# Mutations in a minibinder against TusB/DsrH

The site on the gammaproteobacterial sulfur relay protein TusB/DsrH posed a mixed chemical problem. Aromatic and aliphatic side chains formed a hydrophobic patch, bordered by charges of both signs and by exposed backbone. Covering such a patch removes nonpolar surface from water, but polar groups buried along with it need new partners.

Target sequence: MSLVSEGTLHCLSASPGSPVARRLLTQVDGGQPVLLLGRAVILAAASHPDLPQWIASGAALYALEEDLQAYAVSEPGPGVTRASYADWVALSERYPTQTLWR

Starting minibinder, 92 residues: SEQRKEDVEFLTRTLKGFAEFIIEVAKRKKTELDEEELDEVLDEIIEAIKKLDAEEVLEKVKKMGEKFKKVPGISRFLKLAYRLIKMVLLSN

Folding the sequences together gives this model.
Amino acid sequence: MSLVSEGTLHCLSASPGSPVARRLLTQVDGGQPVLLLGRAVILAAASHPDLPQWIASGAALYALEEDLQAYAVSEPGPGVTRASYADWVALSERYPTQTLWR
Amino acid sequence: SEQRKEDVEFLTRTLKGFAEFIIEVAKRKKTELDEEELDEVLDEIIEAIKKLDAEEVLEKVKKMGEKFKKVPGISRFLKLAYRLIKMVLLSN
Repeated sequence: MSLVSEGTLHCLSASPGSPVARRLLTQVDGGQPVLLLGRAVILAAASHPDLPQWIASGAALYALEEDLQAYAVSEPGPGVTRASYADWVALSERYPTQTLWR
Repeated sequence: SEQRKEDVEFLTRTLKGFAEFIIEVAKRKKTELDEEELDEVLDEIIEAIKKLDAEEVLEKVKKMGEKFKKVPGISRFLKLAYRLIKMVLLSN
């Protein structure tokens, strides 16, 4: 049984498919929040080849709306929730521990 | 050197995004906000980020919060900004 930190907001800014992103994928399970930031938001594209693995992990996927626009991801996949900066603040208050995977 | 460039870009973009959202909140809540003054403070913070000087960045962000404390909810955004700066500039 793998132990993962509960009450943690996992923020990912590393590129999809990077070693850092793969490590996070091995550590998350159902319901754990993962917020995609910067170049990581490319993962959220409905056509991205890695997105199915992240959905299958059961992680609660969020992507920062401003970064989705910056990287031209207009149609995030159905398993990804768009998040504003206000949503990021709320997540950071809901999950008292935060980790940045970069 | 590549990671440092990425860290500077990430923090700069994120803080600019927070500042734009703070301006939007101030306008919507009809709170007086000197945008030129905010831009000047933001530029100072960005210059400190480029130097990777975590203590200077944290000090200037704190002063930004004090200067613009009338904006509803600003302390919540600054708390998150503070955490991000520590995670990027003080983590080994």

All structures and binding changes came from a model that predicts structures and scores their interfaces, not from measurement.

The starting design met the target with helices 1 and 4. Binder F10 lay against target S13, L37 and L100, and binder M87 followed the target strand from Q98 to L100. Binder T14, F18, F21, F77, L80 and L84 covered the target's helical patch of Y85, A86, W88 and V89. Around these, binder E6, D7, R13 and R76 formed salt bridges with target R39, R102, D67 and E93, respectively.

Each round mutated the reference, meaning the best binder up to that point, and was compared with it.

## Round 1: F21Y/L80I/L84F/M87F

F21Y/L80I/L84F/M87F gave a large predicted loss. Binder F84 reached beyond target W88 to C11, L37 and L100, and binder Y21 and I80 also broadened their contacts. However, binder F87 kept only L100 of the target strand, and binder F77 lost target Y85 and V89. The added bulk may have disturbed neighboring packing, though no single mutation could be blamed.

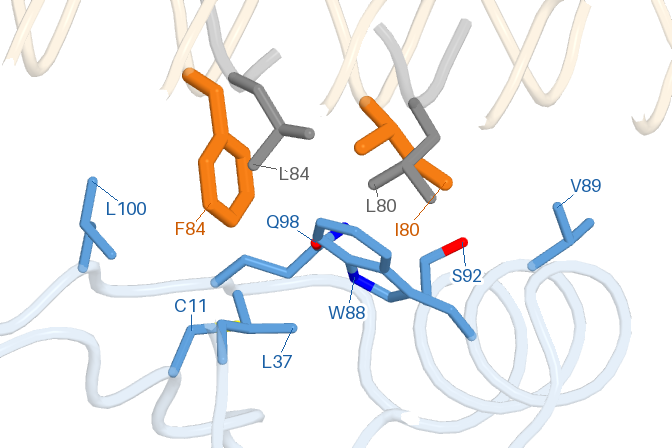
L80I and L84F near target L37, W88, V89 and L100, with old side chains gray, new ones orange and target residues blue. Throughout, dashed lines are the polar contacts of just the one model drawn; the text follows the consensus of the predictions, so the two can differ.

## Round 2: Q3W/D7Q

Q3W/D7Q scored below the reference. Early in helix 1, binder W3 lay against target R102, which the original glutamine had only grazed. Binder Q7 stayed beside that arginine but, being neutral, could not keep the aspartate's salt bridge. The lost charge pair may have outweighed both the added packing and a new backbone hydrogen bond from binder M87.

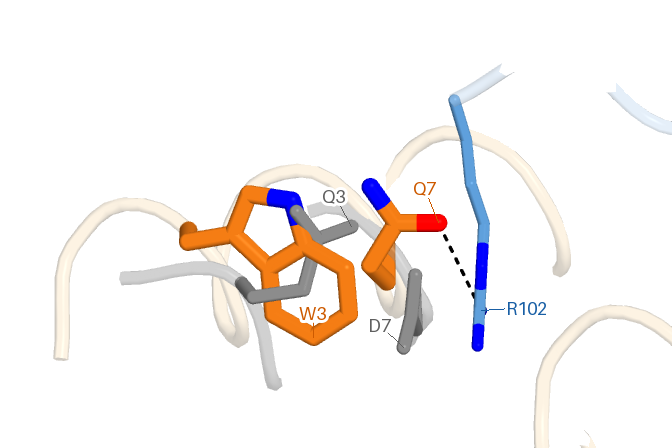
D7Q and Q3W beside target R102.

## Round 3: E6Q/F21V/R76F/L80V

The calculation strongly disfavored E6Q/F21V/R76F/L80V. Binder Q6 replaced a salt bridge to target R39 with a hydrogen bond, and binder F76 gave up the charge pair with target E93. Binder V21 still reached the hydrophobic patch, but the shortened V80 withdrew from target W88 and V89. Looser central packing and weaker electrostatics could both have contributed.

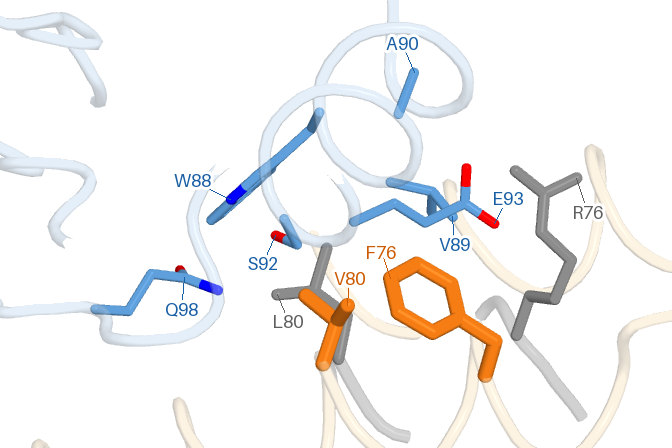
R76F and L80V near target W88, V89, S92 and E93.

## Round 4: R13Y/F18P/R83Y/L84E

With R13Y/F18P/R83Y/L84E, the design was far less likely to bind, by the model. It could not be placed reliably, so its contacts were unknown. Proline probably strained helix 1, and glutamate put a charge where binder L84 had met target W88. The arginines that had engaged target D67 and the S92 backbone were also gone.

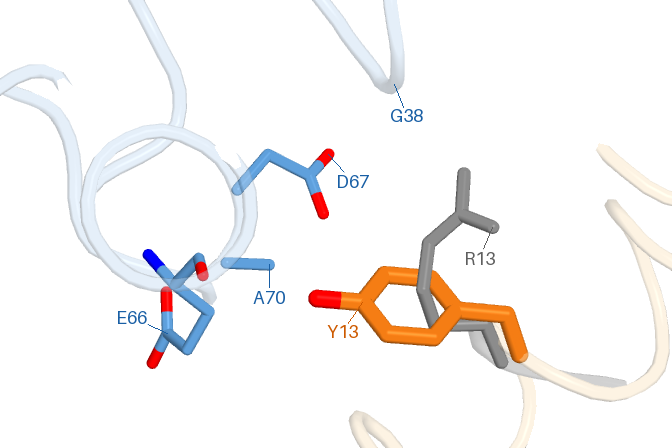
R13Y, overlaid on the reference pose, near target G38, E66, D67 and A70.

## Round 5: Q3L/E6Y/L80F/L84M

Q3L/E6Y/L80F/L84M was predicted to impair binding severely. Binder L3 gained contact with target R102, while binder Y6 lost the salt bridge to target R39. In helix 4, F80 and M84 both stayed on target W88, but neighboring binder F77 lost target Y85. Keeping these positions hydrophobic may not have been enough to preserve their fit.

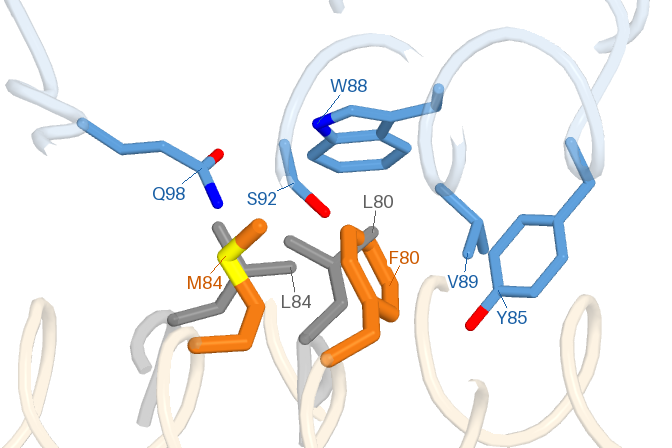
L80F and L84M near target Y85, W88, V89 and S92.

## Round 6: R13K/R83K

R13K/R83K produced a predicted gain and became the reference. Binder K13 kept the salt bridge to target D67. In helix 4, K83 hydrogen-bonded to the target backbone at P96 as well as S92, suggesting that lysine's compact ammonium group suited these carbonyls. Binder E6 loosened from target R39 and binder V88 lost its backbone bond to target R102. Neither lysine was tested alone.

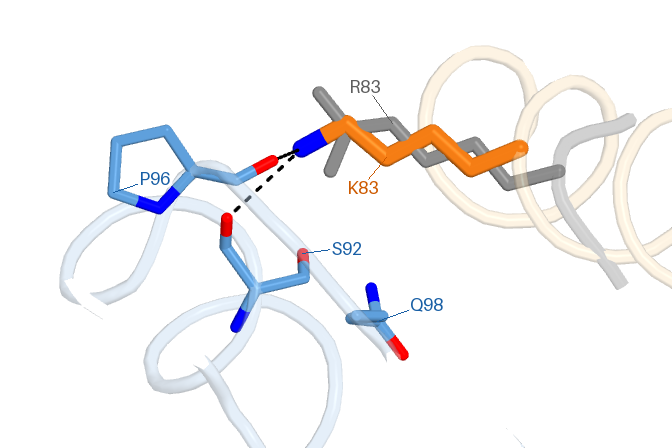
R83K beside target S92, P96 and Q98.

## Round 7: E56K/I85V

E56K/I85V scored about level with the reference and was not kept. Binder position 56 in helix 3 and position 85 in helix 4 had no lasting contact with the target before or after. That probably explained why a charge reversal and a smaller side chain made so little difference.

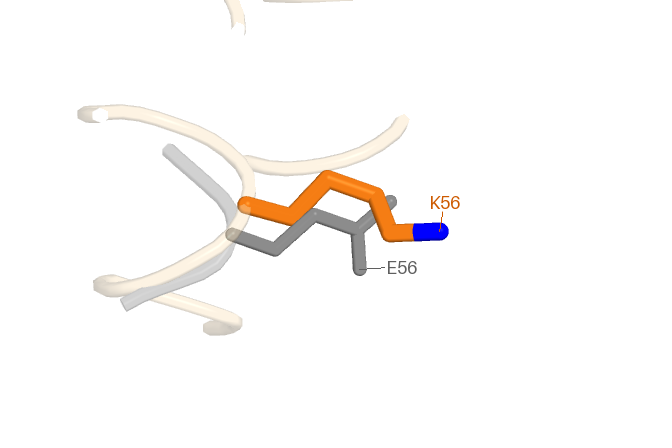
E56K, with no target residue near enough to draw.

## Round 8: G17Y/F77M/K83T/M87V

A large predicted loss followed G17Y/F77M/K83T/M87V. Binder Y17 found new contact with target E66 and Y85, but helix 4 gave ground. Its T83 lost the lysine's backbone hydrogen bonds, its V87 retained only target L100, and its M77 merely brushed target V89. The short, branched residues at 83 and 87 probably lacked the reach of those they replaced.

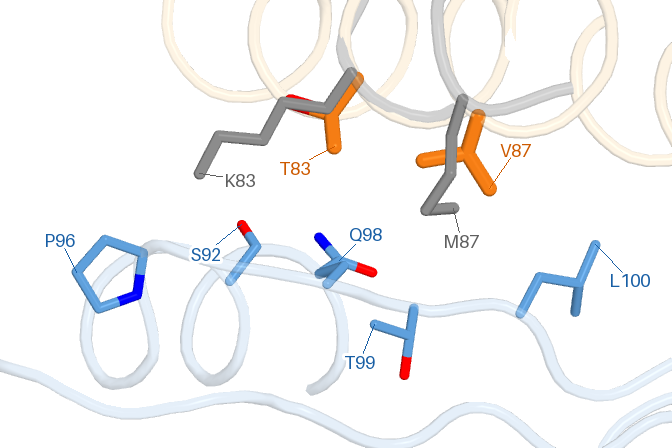
M87V and K83T near target S92, P96, Q98 and L100.

## Round 9: R76A/M87Q

R76A/M87Q was disfavored by the calculation. Binder A76 lost the salt bridge to target E93 and most contact with V89. Binder Q87 used its amide to hydrogen-bond to the target backbone at Q98 and L100, where methionine had offered packing. Meanwhile, binder K83 traded its bond to target S92 for one to Q98. These mixed changes did not reveal which mutation was costly.

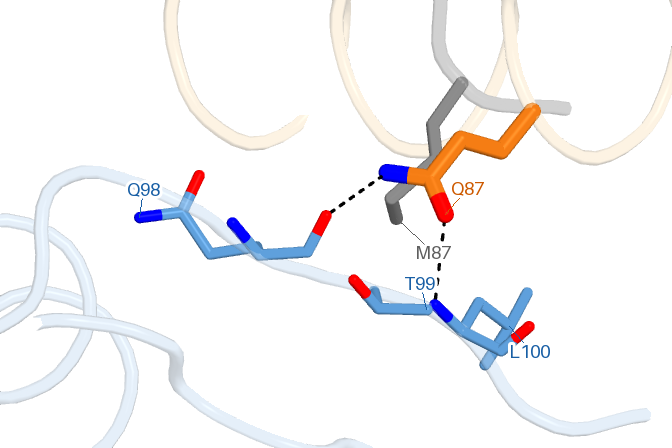
M87Q beside target Q98, T99 and L100.

## Round 10: R28K/R76G

R28K/R76G left predicted binding essentially unchanged, and the reference stood. Binder position 28 made no stable target contact. Binder G76 gave up the salt bridge to target E93 and nearly all contact with V89. That bridge therefore appeared dispensable, making its removal a weak explanation for round 9.

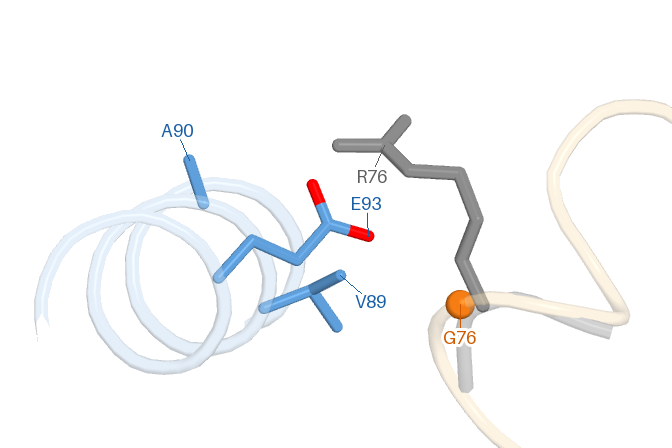
R76G near target V89, A90 and E93.

## Round 11: F21I/R76I

F21I/R76I scored far below the reference. Binder I21 kept target Y85 but lost A86, while binder I76 kept target V89 but lost the E93 salt bridge. Since glycine had been tolerated at 76, the cost may have come from poorer coverage at 21 or from fitting a β-branched side chain at either helical position.

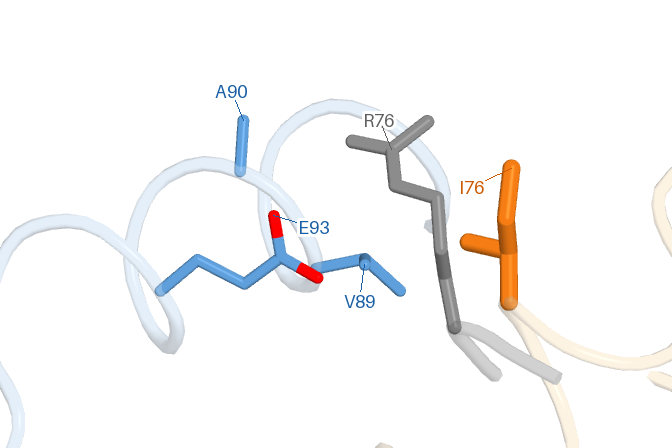
R76I near target V89, A90 and E93.

## Round 12: E6R/D7E/F18S/F77L

By the model, E6R/D7E/F18S/F77L was much less likely to bind. The binder shifted on the target, with its S18 and L77 only skimming target Y85 and V89, respectively. Binder E7 preserved the salt bridge to target R102, but binder R6 made no lasting contact, perhaps repelled by target R39. Reduced cover of the hydrophobic patch was a plausible contributor.

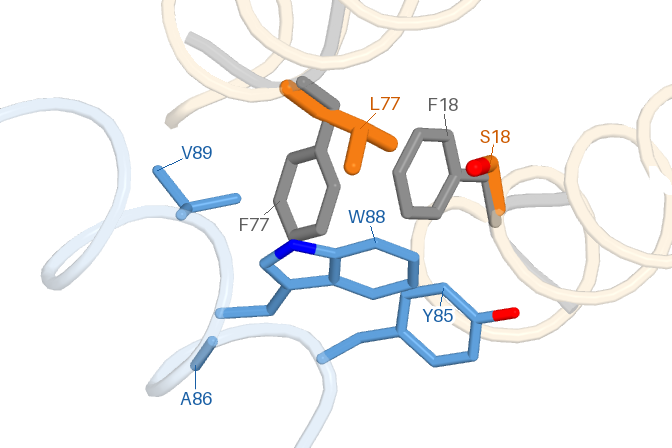
F77L and F18S near target Y85, A86, W88 and V89.

## Round 13: K5R/F18M/F77M/M87Q

K5R/F18M/F77M/M87Q was predicted to improve binding and became the reference. The flexible binder methionines maintained the phenylalanines' contacts, M18 with target Y85 and M77 with target Y85 and V89. Binder Q87 hydrogen-bonded to the target backbone at Q98 and L100, while binder R5 stayed out of contact. Elsewhere, binder E9 paired with target R39, and binder V88 regained its backbone bond to target R102.

F77M and M87Q had each appeared in a losing combination, so any benefit from them seemed to depend on the accompanying residues.

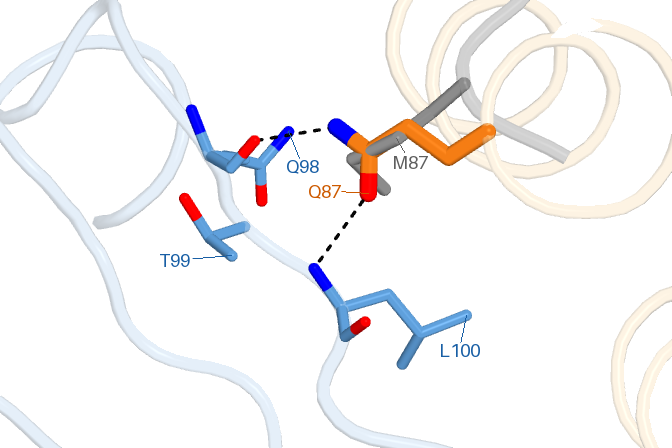
M87Q along target Q98, T99 and L100.

## Round 14: R76Y/K83T/Q87S/V88Q

R76Y/K83T/Q87S/V88Q was heavily disfavored by the calculation. All these mutations lay in helix 4, and no dependable arrangement of the complex emerged. In the reference, binder K83, Q87 and V88 had hydrogen-bonded along the target between S92 and R102. Threonine and serine can form such bonds too, but may have been too short to span the gap.

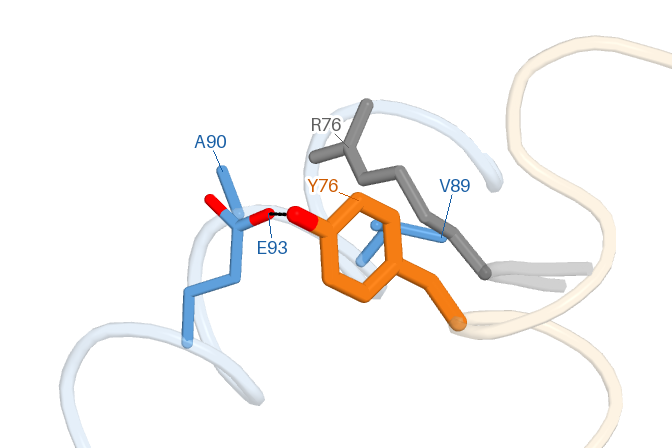
R76Y, overlaid on the reference pose, near target V89, A90 and E93.

## Round 15: D7E/K13R

D7E/K13R brought a predicted loss. Both mutations conserved charge, and the salt bridges to target R102 and D67 survived. Yet binder E9 lost its bridge to target R39, and hydrogen bonds from binder Q87 to target L100 and binder V88 to target R102 disappeared. The longer side chains may have kept their partners at the expense of the surrounding geometry.

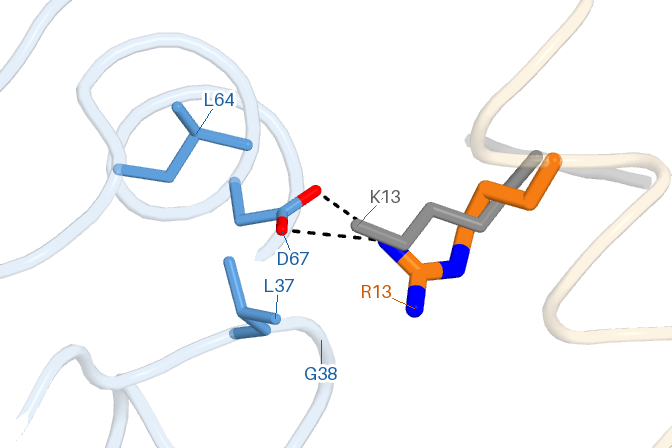
K13R near target L37, G38, L64 and D67.

## Round 16: R4E/M18F

The calculation was indifferent to R4E/M18F, which was not carried forward. Binder position 4 remained off the interface, and the restored F18 met target Y85 as methionine had. Binder M77 lost target Y85 and V89, while other helix 4 residues gained contacts. Methionine at 18 thus seemed unnecessary for the gain in round 13.

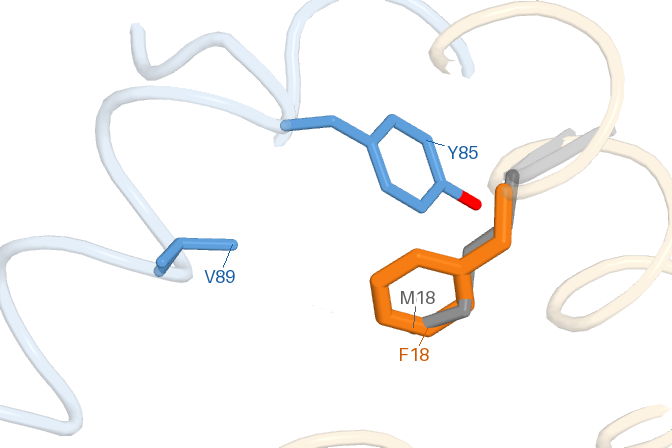
M18F beside target Y85 and V89.

## Round 17: F21L/M77F/L84Y/Q87N

F21L/M77F/L84Y/Q87N scored far below the reference. The model found no trustworthy placement, leaving only the old contacts to reason from. Tyrosine added bulk and a hydroxyl where binder L84 had rested on target W88. Asparagine shortened the amide side chain that had reached the target strand. Either could have unsettled helix 4.

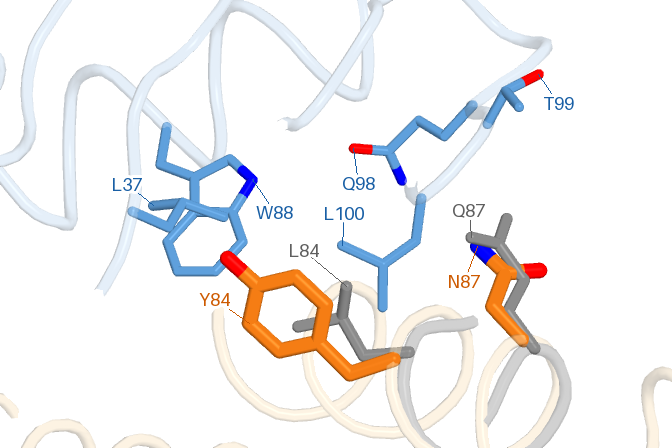
L84Y and Q87N, overlaid on the reference pose, near target L37, W88, Q98 and L100.

## Round 18: G17N/F21Y

G17N/F21Y was predicted to impair binding. In helix 1, N17 lay against target Y85 and hydrogen-bonded to it, while binder Y21 lost that tyrosine and kept target A86. Binder E9, F10 and Q87 also lost interactions with target R39, S13 and L100, respectively. Filling the space beside the glycine may have nudged the rest of the interface.

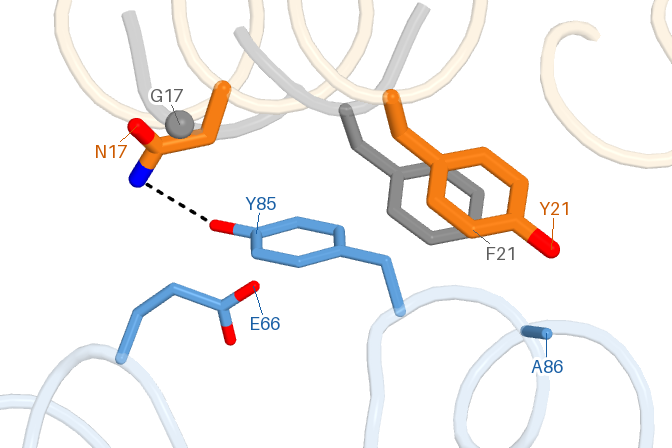
F21Y and G17N near target E66, Y85 and A86.

## Round 19: E20K/F21M/K29E/Q87M

E20K/F21M/K29E/Q87M was about as likely to bind as the reference, by the model, and was not adopted. The charge swaps in helix 1 did not engage the target. Binder M21 covered target Y85, A86 and V89, while binder M87 exchanged backbone hydrogen bonds for packing against target Q98 and T99. Both methionines seemed tolerable, although opposing effects could have cancelled.

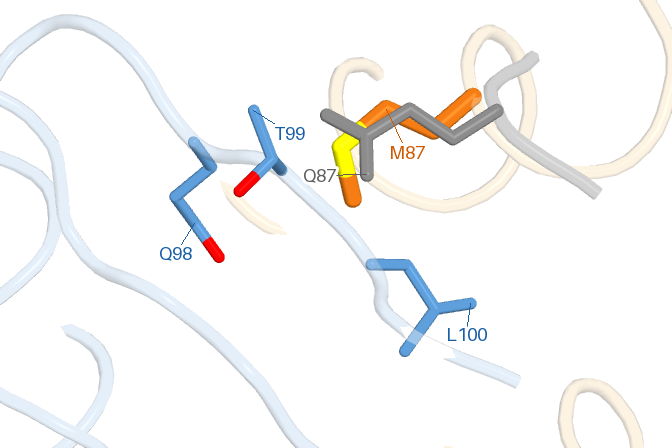
Q87M beside target Q98, T99 and L100.

## The resulting design

The best design overall came from round 13. It carried K5R/R13K/F18M/F77M/R83K/M87Q, scored above the start and had a confidently predicted interface.

Final sequence: SEQRREDVEFLTKTLKGMAEFIIEVAKRKKTELDEEELDEVLDEIIEAIKKLDAEEVLEKVKKMGEKFKKVPGISRMLKLAYKLIKQVLLSN

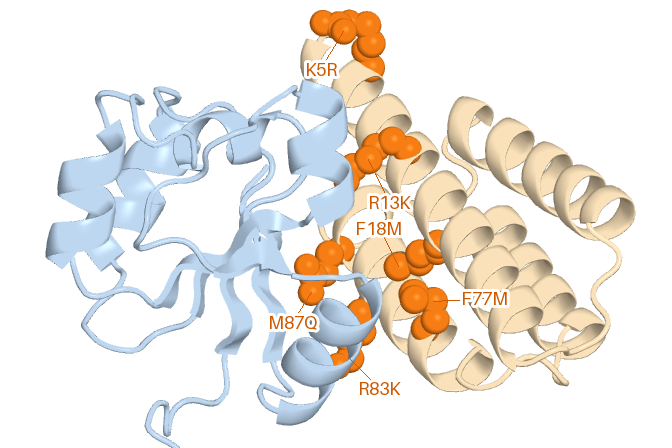
The whole final complex, with the target pale blue, the binder pale orange and side chains that differ from the start as orange spheres.

## What the predictions favored

At the center, the predictions favored close hydrophobic cover. Binder F10, never varied, sat on target L37 and L100, while binder T14, L80 and L84 covered target W88. Every variant that changed either leucine suffered a large predicted loss, though always alongside other mutations. Around target Y85, A86 and V89, binder positions 18, 21 and 77 accommodated phenylalanine or methionine.

At the edges, the favored designs had polar side chains of suitable length: binder D7 for target R102, binder K13 for target D67, and acids at binder 6 and 9 for target R39. Binder K83 and Q87 supplied hydrogen bonds to the target backbone, although methionine also served at 87. The salt bridge from binder R76 appeared optional.

Judging from these combined mutations, the changes to avoid were shorter side chains at binder 83 and 87, smaller ones over the hydrophobic patch, aromatics at 80 or 84, charge at 84, proline in helix 1 and added bulk at G17. New local contacts often came with losses elsewhere, so the predictions favored side chains that fitted without displacing their neighbors.